# Antibody loops on a RelE/ParE family toxin

The target is a type II toxin-antitoxin system RelE/ParE family toxin from Bacteria candidate phyla.

Target sequence: MMKVSADKRIEQFLGKLPKEDKARVNRTVQFFKDKGFLLDERYLKKLTKSIWELRPGRVRLLFGVVNDEAVVVNGFIKKTQKTPKKEIDLALNRIKKYL

Starting binder, an antibody Fv with heavy chain (H:) and light chain (L:), each numbered sequentially: VH: EVQLLESGPELVRLGASVKVSCKASGYTITDFYMYWVKQSHGKSLEWIGYINPGSGGASYNQKFKGKATLTVDKSSSTAFMHLNSLTSEDSAVYYCARDGFFDPAGYAMDYWGQGTSVTVSS VL: DIVMTQAAPSVPVTPGESVSISCRSSKSLKNAAGGSSLYWFLQRPGQSPQLLIYRAEDLYSGVPDRFSGSGSGTAFTLRISKVEAEDVGVYYCMQSGSTPYTFGGGTKLDVK

Computed backbone of the complex, before any changes:
Amino acid sequence: MMKVSADKRIEQFLGKLPKEDKARVNRTVQFFKDKGFLLDERYLKKLTKSIWELRPGRVRLLFGVVNDEAVVVNGFIKKTQKTPKKEIDLALNRIKKYL
Amino acid sequence: EVQLLESGPELVRLGASVKVSCKASGYTITDFYMYWVKQSHGKSLEWIGYINPGSGGASYNQKFKGKATLTVDKSSSTAFMHLNSLTSEDSAVYYCARDGFFDPAGYAMDYWGQGTSVTVSS
Amino acid sequence: DIVMTQAAPSVPVTPGESVSISCRSSKSLKNAAGGSSLYWFLQRPGQSPQLLIYRAEDLYSGVPDRFSGSGSGTAFTLRISKVEAEDVGVYYCMQSGSTPYTFGGGTKLDVK
């Protein structure tokens, strides 16, 4: 079972989500904890060498792997099909704090 | 308003089985893990295991493997715990509690059922 | 299994005073994000446990701010300032860093 933790800023983002979006996040993270990187590409995508994306509905959660644990470092609402470079860059910058 | 409503008290014979129910309302049951916790004599709490209500997959504390079976009926929004081959050591209050997925999570075990008293008589 | 120890089985307190309840884990509860996978619950007489503190230090929504949590790694403290009569009950710590999840033995707050 995959361990998932989050940067504290993600808690604030999640706390502001509408109920429906929170529910989809919970379900998708639950699937990821159970399946890990075997999870269907509809829910999980690799964005860079070190950054992955979980895709719960219209919400996006960007994470990197630290000591065999997924650390979510950025979250946002999808507005375009392609993940904005600024969100990827923010995730890359934040993941450095965790190694 | 989130609520977990458990079934009523059970008085059961040694060697029999019991099934405790936990009905979820105020949220979609498949959106959270459902945990089960045992409390003997109003003392320590013991984690029994959890079920993923979406997949039906359950995981158990090794101590309760073979004793407890966790299931969910999605259509009635109800989780169940079945205890088999009851002994006096199984006399306790049993709680259901929902749980989130992040570790550490801001939603972990934030709502509990009221508890189901199970008394095993000889 | 991670052993959670609450050394004091009970603590007497007078309303208006402050009290601290200690909890120790046999293994570090620090996760990769730097948080501690530790929770505090209150069980009032005849009631189900209720969440007070998560992530060792974070106050659950609706819990009065006279409750606070501190600590990291293997040693944790729940502090209650200006104890009120309604704070009576048993306080449990719980770890979620490793399955099976485990609870401390509880500390009864005996409010006079």

Every structure and every verdict on binding below comes from computational prediction, and none has been measured.

## The heavy-chain edge, from CDR-H1 to CDR-H3

Step 1 makes H:D31->E, H:P53->V and H:G106->K together. The reference, here the starting binder, has H:D31 in CDR-H1, where it sits against A23 and forms a salt bridge with R27 on a target helix. H:P53 in CDR-H2 only grazes Q30, and H:G106 in CDR-H3 has no lasting contact. Entry for the H:D31->E, H:P53->V, H:G106->K variant of this binder. Predicted verdict: severely impaired binder. The model offers no dependable placement for any of the new side chains, so the contacts cannot explain the loss. Glutamate keeps the negative charge of aspartate, so a missing charge at H:31 is probably not the cause, but nothing here separates the substitutions. The reference stays as it is.

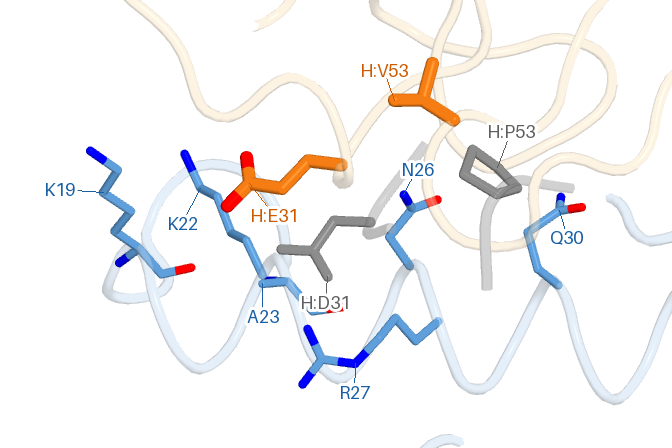
Close-up of H:D31->E and H:P53->V near target residues A23, R27 and Q30, with the old side chains gray, the new ones orange and the target's residues blue. Each close-up shows one of several predicted models, with close polar atoms joined by dashes; the description keeps to bonds found in a majority of the models.

Step 2 makes a single substitution, H:F101->Q, in CDR-H3. The phenylalanine lies against N26, V29 and Q30, and its backbone hydrogen-bonds to K33. The complex formed by the target and the binder bearing H:F101->Q is likely about as tight as the reference's. Yet the glutamine does no more than brush N26. Since so much contact goes at so little predicted cost, the aromatic ring probably contributes little at this position. The substitution is not carried forward.

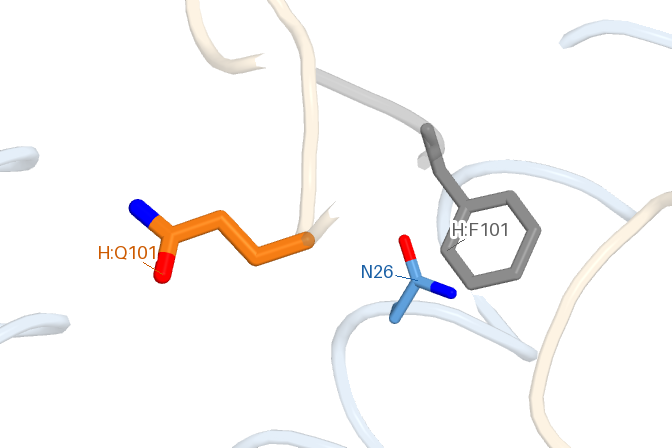
Close-up of H:F101->Q near target residue N26, with the old binder laid onto the new pose.

## The first loops of both chains

Step 3 pairs H:F32->H in CDR-H1 with L:A33->F in CDR-L1. H:F32 makes only slight contact with N26. L:A33 is a small residue in light touch with S5, A6 and V71 on the target's strands and with Y98. If I had to sum up H:F32->H with L:A33->F in a word, it'd be "worse", and by a wide predicted margin. Neither new side chain can be placed with any certainty. Phenylalanine is much bulkier than alanine, so crowding at L:33 is a fair suspicion, though the histidine arrives at the same time and may share the blame. The reference is unchanged.

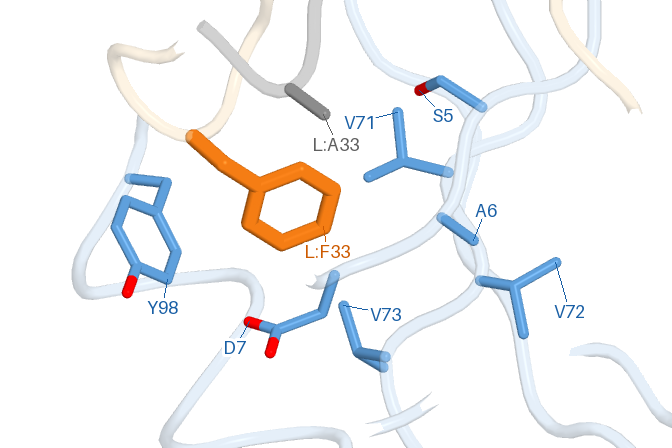
Close-up of L:A33->F near target residues S5, A6, V71 and Y98.

Step 4 combines H:T30->W in CDR-H1, L:A32->N in CDR-L1 and L:R55->Q in CDR-L2. H:T30 skims R27 and Q30. L:A32 rests on V66 and E69, and its backbone hydrogen-bonds to E69. L:R55 forms a salt bridge with E11. The binder is altered by all of these at once, and its predicted grip on the target is thereby greatly loosened. The new side chains have no reliable positions. One likely contributor is the arginine, because glutamine carries no charge to pair with E11, but the bulky tryptophan and the polar asparagine are equally open to suspicion in this combination. The reference keeps its original residues.

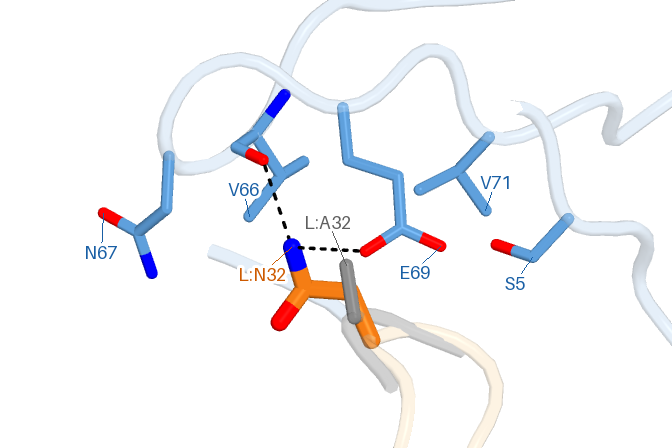
Close-up of L:A32->N near target residues S5, V66, E69 and V71.

## Loop residues off the interface, and an aromatic pair on it

Step 5 makes H:T28->Y in CDR-H1 and H:Y107->A in CDR-H3. In the reference neither residue holds a steady contact with the target. The binder with H:T28->Y and H:Y107->A should bind the target about as avidly as the reference, by prediction. The new tyrosine and the new alanine are also without steady contacts. Positions this detached from the target probably have little direct say in binding, although the pair was changed together and two opposite effects could cancel. Neither substitution is kept.

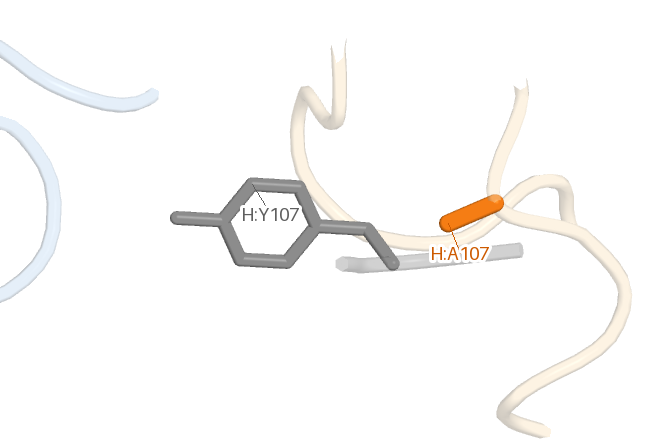
Close-up of H:Y107->A, with the old binder laid onto the new pose and no target residue close enough to be drawn.

Step 6 makes H:Y33->F in CDR-H1 and H:F102->Y in CDR-H3, so one aromatic residue loses a hydroxyl and another gains one. H:Y33 lies against Q30 and hydrogen-bonds to D34. H:F102 is buried among V4, A6, L14, V25 and V29, a greasy patch formed by strand and helix. Entry for the H:Y33->F, H:F102->Y variant of this binder. Predicted verdict: roughly equivalent binder. H:F33 still covers Q30 but no longer bonds to D34, while H:Y102 is now beside K22 and N26. The more polar tyrosine may simply be better suited to those polar neighbors than to the greasy patch. Whether each change is harmless or one offsets the other cannot be told. The reference stands.

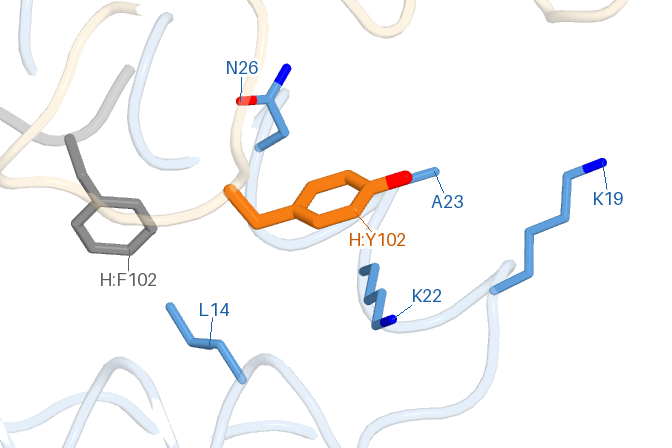
Close-up of H:F102->Y near target residues L14, K22, A23 and N26, with the old binder laid onto the new pose.

## The light chain at E11, and the core of CDR-H3

Step 7 tests L:R55->Q alone. As in step 4, the residue at stake is the CDR-L2 arginine that forms a salt bridge with E11. The complex formed by the target and the binder bearing L:R55->Q is likely looser than with the reference. The glutamine has no settled position in the model. Here the loss belongs to one substitution, and the simplest inference is that E11, an acidic residue, wants a positive charge opposite it. The arginine stays.

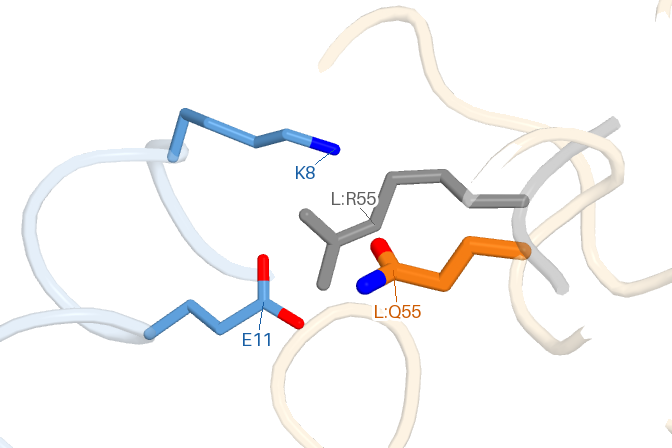
Close-up of L:R55->Q near target residues K8 and E11.

Step 8 brings back H:F101->Q and adds H:P104->H in CDR-H3 and L:A33->D in CDR-L1. H:F101 has the contacts described in step 2, H:P104 lightly meets S5, and L:A33 lies close to S5, A6, V71 and Y98. If I had to sum up this trio in a word, it'd be "worse", and the predicted drop is large. None of the new residues is placed dependably. H:F101->Q is about neutral by itself in step 2, so suspicion shifts to the other two or to the combination. An aspartate at L:33 would set a charge near the nonpolar A6 and V71, which is a plausible burden. The reference is still the starting binder.

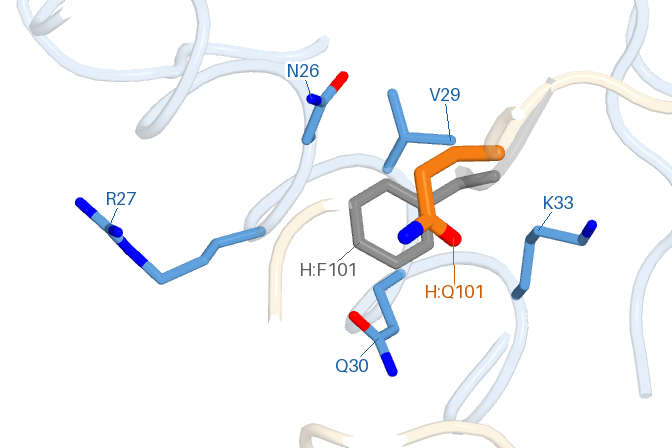
Close-up of H:F101->Q near target residues N26, V29, Q30 and K33.

## The third loops of both chains

Step 9 makes H:D103->S in CDR-H3 with L:G97->Q and L:S98->Q in CDR-L3. H:D103 and L:S98 have no steady contact, while the backbone of L:G97 hydrogen-bonds to K3. The binder is altered by these substitutions, and its predicted grip on the target is thereby tightened. H:S103 now grazes L14, L:Q97 keeps the backbone bond to K3, and L:Q98 remains free of the target. Nearby, H:F102 reaches V72 and H:P104 settles against D7 and K8. In exchange, L:Y54 loses its hydrogen bond to E11, and L:D58 loses its salt bridge with K8 as well as its uneasy closeness to the like-charged E11. Trading a charged aspartate for a small neutral serine may let CDR-H3 sit more easily near L14, but the substitutions are not separated. All of them are carried forward, and this binder becomes the reference.

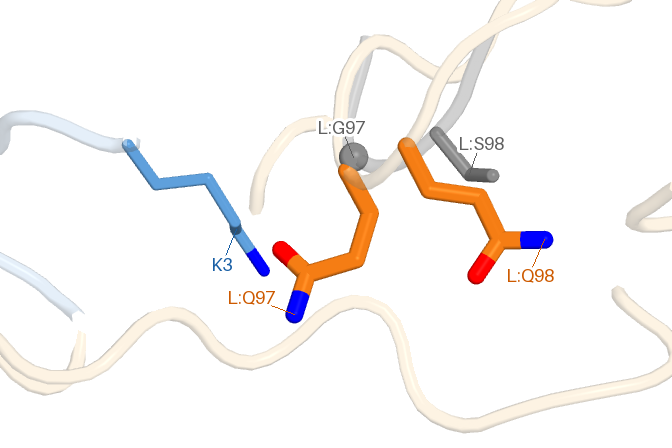
Close-up of L:G97->Q and L:S98->Q near target residue K3.

Step 10 makes H:P104->I alone. In the new reference this CDR-H3 proline lies against A6, D7, K8, I10 and E11. The binder with H:P104->I should bind the target more avidly than the reference, by prediction. The isoleucine settles against V4, L14 and V29, L:A33 now presses on S5, and L:Y54 regains its hydrogen bond to E11. H:F102 pays for this, giving up V4, V29 and a backbone hydrogen bond to N26. The likely reason is that a larger greasy side chain suits these nonpolar neighbors. Since the substitution stands alone, the gain is its own. H:I104 joins the reference.

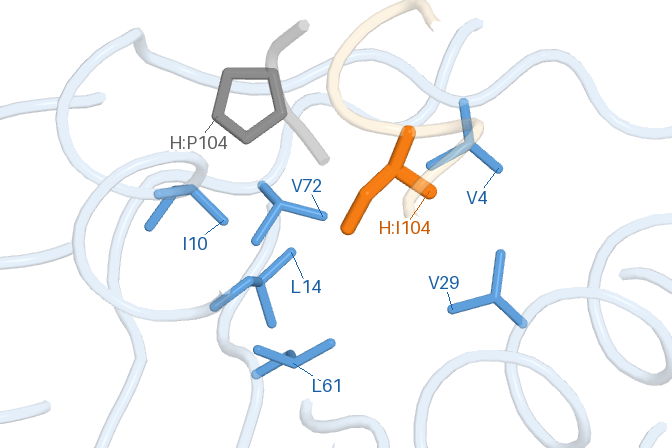
Close-up of H:P104->I near target residues V4, I10, L14 and V29, with the old binder laid onto the new pose.

## Around E11, from CDR-L1 to CDR-H3

Step 11 makes L:G34->R in CDR-L1, where the glycine has no steady contact. Entry for the L:G34->R variant of this binder. Predicted verdict: impaired binder. This comes despite a new salt bridge between L:R34 and E11, and despite H:I104 now reaching A6. L:Y54 loses its hydrogen bond to E11. That acidic residue already has a charged partner in L:R55, so a second arginine may add little while bringing a good deal of bulk. The glycine stays.

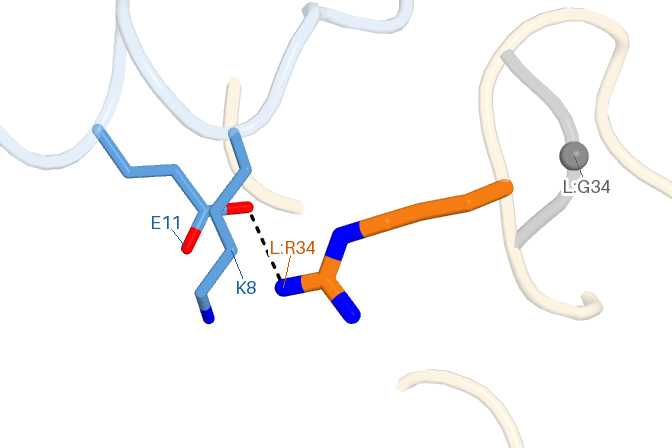
Close-up of L:G34->R near target residues K8 and E11.

Step 12 makes H:A105->L in CDR-H3 and L:Y54->F in the light-chain framework. H:A105 sits against E11, and L:Y54 hydrogen-bonds to the same residue. The complex formed by the target and the binder bearing H:A105->L and L:Y54->F is likely tighter than with the reference. H:L105 covers L14 as well as E11, whereas L:F54 has no steady contact. Elsewhere H:F102 gains V25 and a backbone hydrogen bond to N26, and H:I104 pairs backbone to backbone with A6. Leucine's greater nonpolar bulk, able to reach L14, is the likeliest source of the gain, but L:Y54->F is not tested apart from it. Both enter the reference.

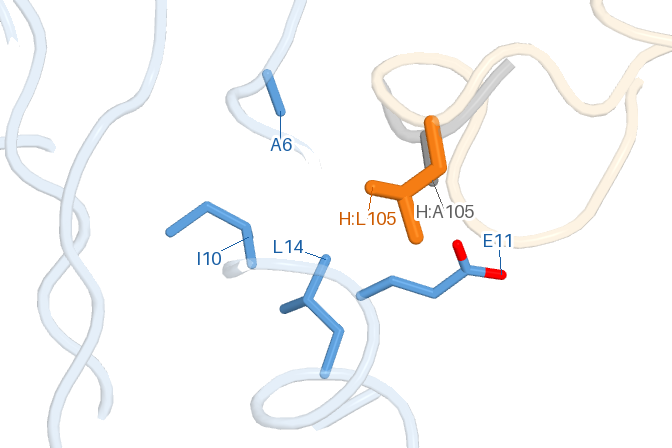
Close-up of H:A105->L near target residues A6, I10, E11 and L14.

## The polar helix edge at Q30, K33 and D34

Step 13 makes H:N52->Y and H:G57->S in CDR-H2 with H:S103->N in CDR-H3. H:N52 hydrogen-bonds to D34, H:G57 is free of the target, and H:S103 hydrogen-bonds to K33. If I had to sum up this set in a word, it'd be "worse", as predicted. There are new contacts all the same: H:Y52 lies on Q30 and F31, H:S57 bonds to D34, H:N103 keeps the bond to K33, and H:Y33 meets M1. But H:Y33 loses its hydrogen bonds to Q30 and D34, and H:D31 loses A23. The much larger tyrosine at H:52 may disturb its neighbors, though it is not tested alone. The reference holds.

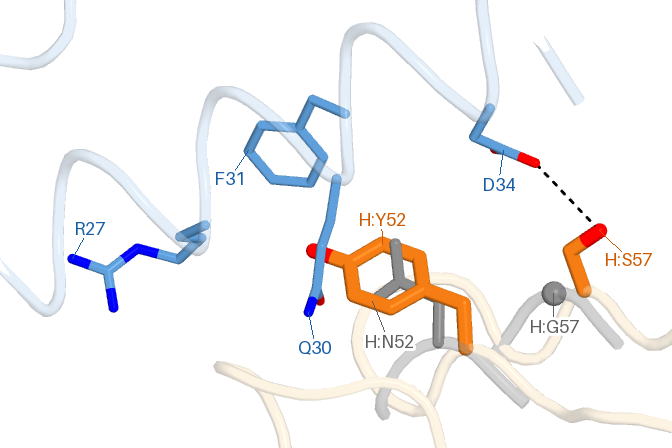
Close-up of H:N52->Y and H:G57->S near target residues R27, Q30, F31 and D34.

Step 14 retries H:S103->N, now beside H:F32->I in CDR-H1. The backbone of H:F32 hydrogen-bonds to Q30, and H:S103 bonds to K33. The binder is altered by this pair, and its predicted grip on the target is thereby tightened. H:I32 only skirts N26 and Q30, and H:N103 has light contact with N26, V29, Q30 and K33. The backbone of H:D31 now hydrogen-bonds to Q30 and H:N52 lies on F31, while H:F102 loses its backbone bond to N26. These modest exchanges do not clearly explain the gain. They do suggest that asparagine at H:103 is not enough to spoil binding, which turns attention in step 13 to H:N52->Y and H:G57->S. Both substitutions are carried forward.

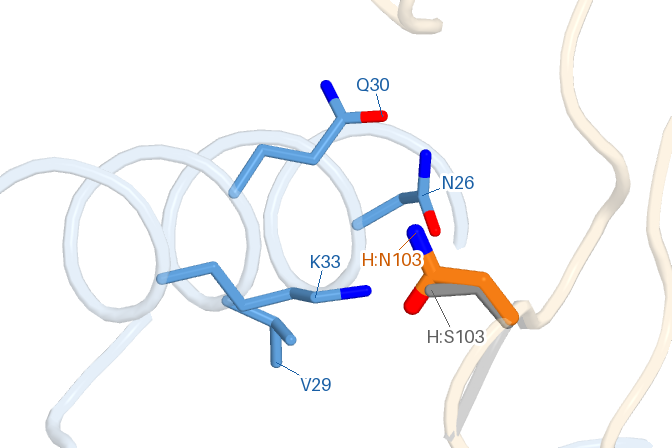
Close-up of H:S103->N near target residues N26, V29, Q30 and K33.

## Aromatic and greasy residues against the helices

Step 15 makes H:F102->Y and H:L105->Y, both in CDR-H3. H:F102 nestles among L14, K22, V25 and N26, and H:L105 covers E11 and L14. The binder with H:F102->Y and H:L105->Y should bind the target less avidly than the reference, by prediction. H:Y105 still covers E11 and L14, and its side chain adds hydrogen bonds to the backbone of E11 and G15. H:Y102 keeps K22 and gains a backbone bond to N26, but leaves L14 and V25. H:D31 loses A23, and H:I104 loses its backbone pairing with A6. The added hydroxyls probably sit less well beside nonpolar residues, and the new hydrogen bonds do not make up for it. The reference is unchanged.

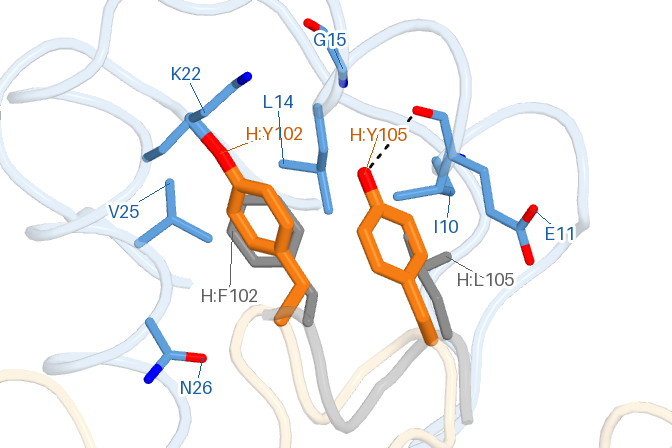
Close-up of H:F102->Y and H:L105->Y near target residues E11, L14, K22, V25 and N26.

Step 16 makes H:Y33->I in CDR-H1 and H:G54->I in CDR-H2. H:Y33 is richly engaged: it lies on Q30 and D34, its side chain hydrogen-bonds to D34 and to the backbone of Q30, and its own backbone bonds to Q30. H:G54 just touches F31. Entry for the H:Y33->I, H:G54->I variant of this binder. Predicted verdict: severely impaired binder. H:I33 retains only its packing on Q30. H:I54 does cover R27 and F31, and H:N103 bonds to K33, but H:N52 leaves F31. Isoleucine has neither a ring nor a side-chain hydrogen-bonding group, which likely explains part of the loss, with the share due to H:G54->I unknown. The reference keeps its tyrosine and glycine.

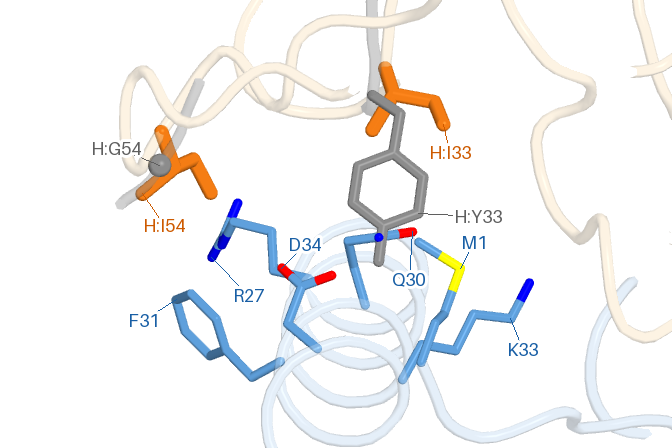
Close-up of H:Y33->I and H:G54->I near target residues R27, Q30, F31 and D34.

## The final binder

The best binder overall is the one from step 14. It carries H:F32->I, H:S103->N, H:P104->I, H:A105->L, L:Y54->F, L:G97->Q and L:S98->Q, and it is predicted to bind far better than the starting binder.

Final binder sequence: VH: EVQLLESGPELVRLGASVKVSCKASGYTITDIYMYWVKQSHGKSLEWIGYINPGSGGASYNQKFKGKATLTVDKSSSTAFMHLNSLTSEDSAVYYCARDGFFNILGYAMDYWGQGTSVTVSS VL: DIVMTQAAPSVPVTPGESVSISCRSSKSLKNAAGGSSLYWFLQRPGQSPQLLIFRAEDLYSGVPDRFSGSGSGTAFTLRISKVEAEDVGVYYCMQSQQTPYTFGGGTKLDVK

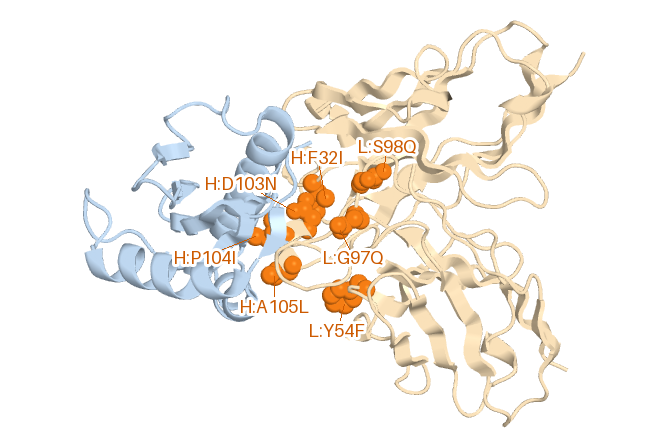
The whole final complex, with the target pale blue, the binder pale orange and the side chains that differ from the start shown as orange spheres.

## What this target wants from a binder

The predictions favor a greasy CDR-H3 tip against V4, A6, L14 and V29. Isoleucine at H:104 is the best-supported choice, because it was tested alone. Leucine at H:105 looks helpful beside E11 and L14, though it came with L:Y54->F, and tyrosine there fared worse in a pair. Phenylalanine at H:102 is a sound default: tyrosine was neutral in one pair and unfavorable in another. H:101 is more forgiving, since glutamine did about as well as phenylalanine in the starting binder.

On the light chain, E11 calls for the positive charge of L:R55, whose loss alone weakens predicted binding. A second arginine at L:34 does not help. A small residue at L:33 appears prudent, as phenylalanine and aspartate each appeared in sharply weakened combinations, but neither was isolated.

Along the polar helix edge, an aromatic residue at H:33 seems wise. Phenylalanine was tolerated in a pair, whereas isoleucine appeared in a badly weakened one. H:D31 faces R27 with a fitting opposite charge, and H:N52 can bond to D34; keeping both is cautious, not proven. At H:103, small or polar neutral residues are compatible with improvement. Above all, a new contact is not a gain in itself: the added salt bridge at L:34 and the added hydrogen bonds at H:105 both came with weaker predicted binding.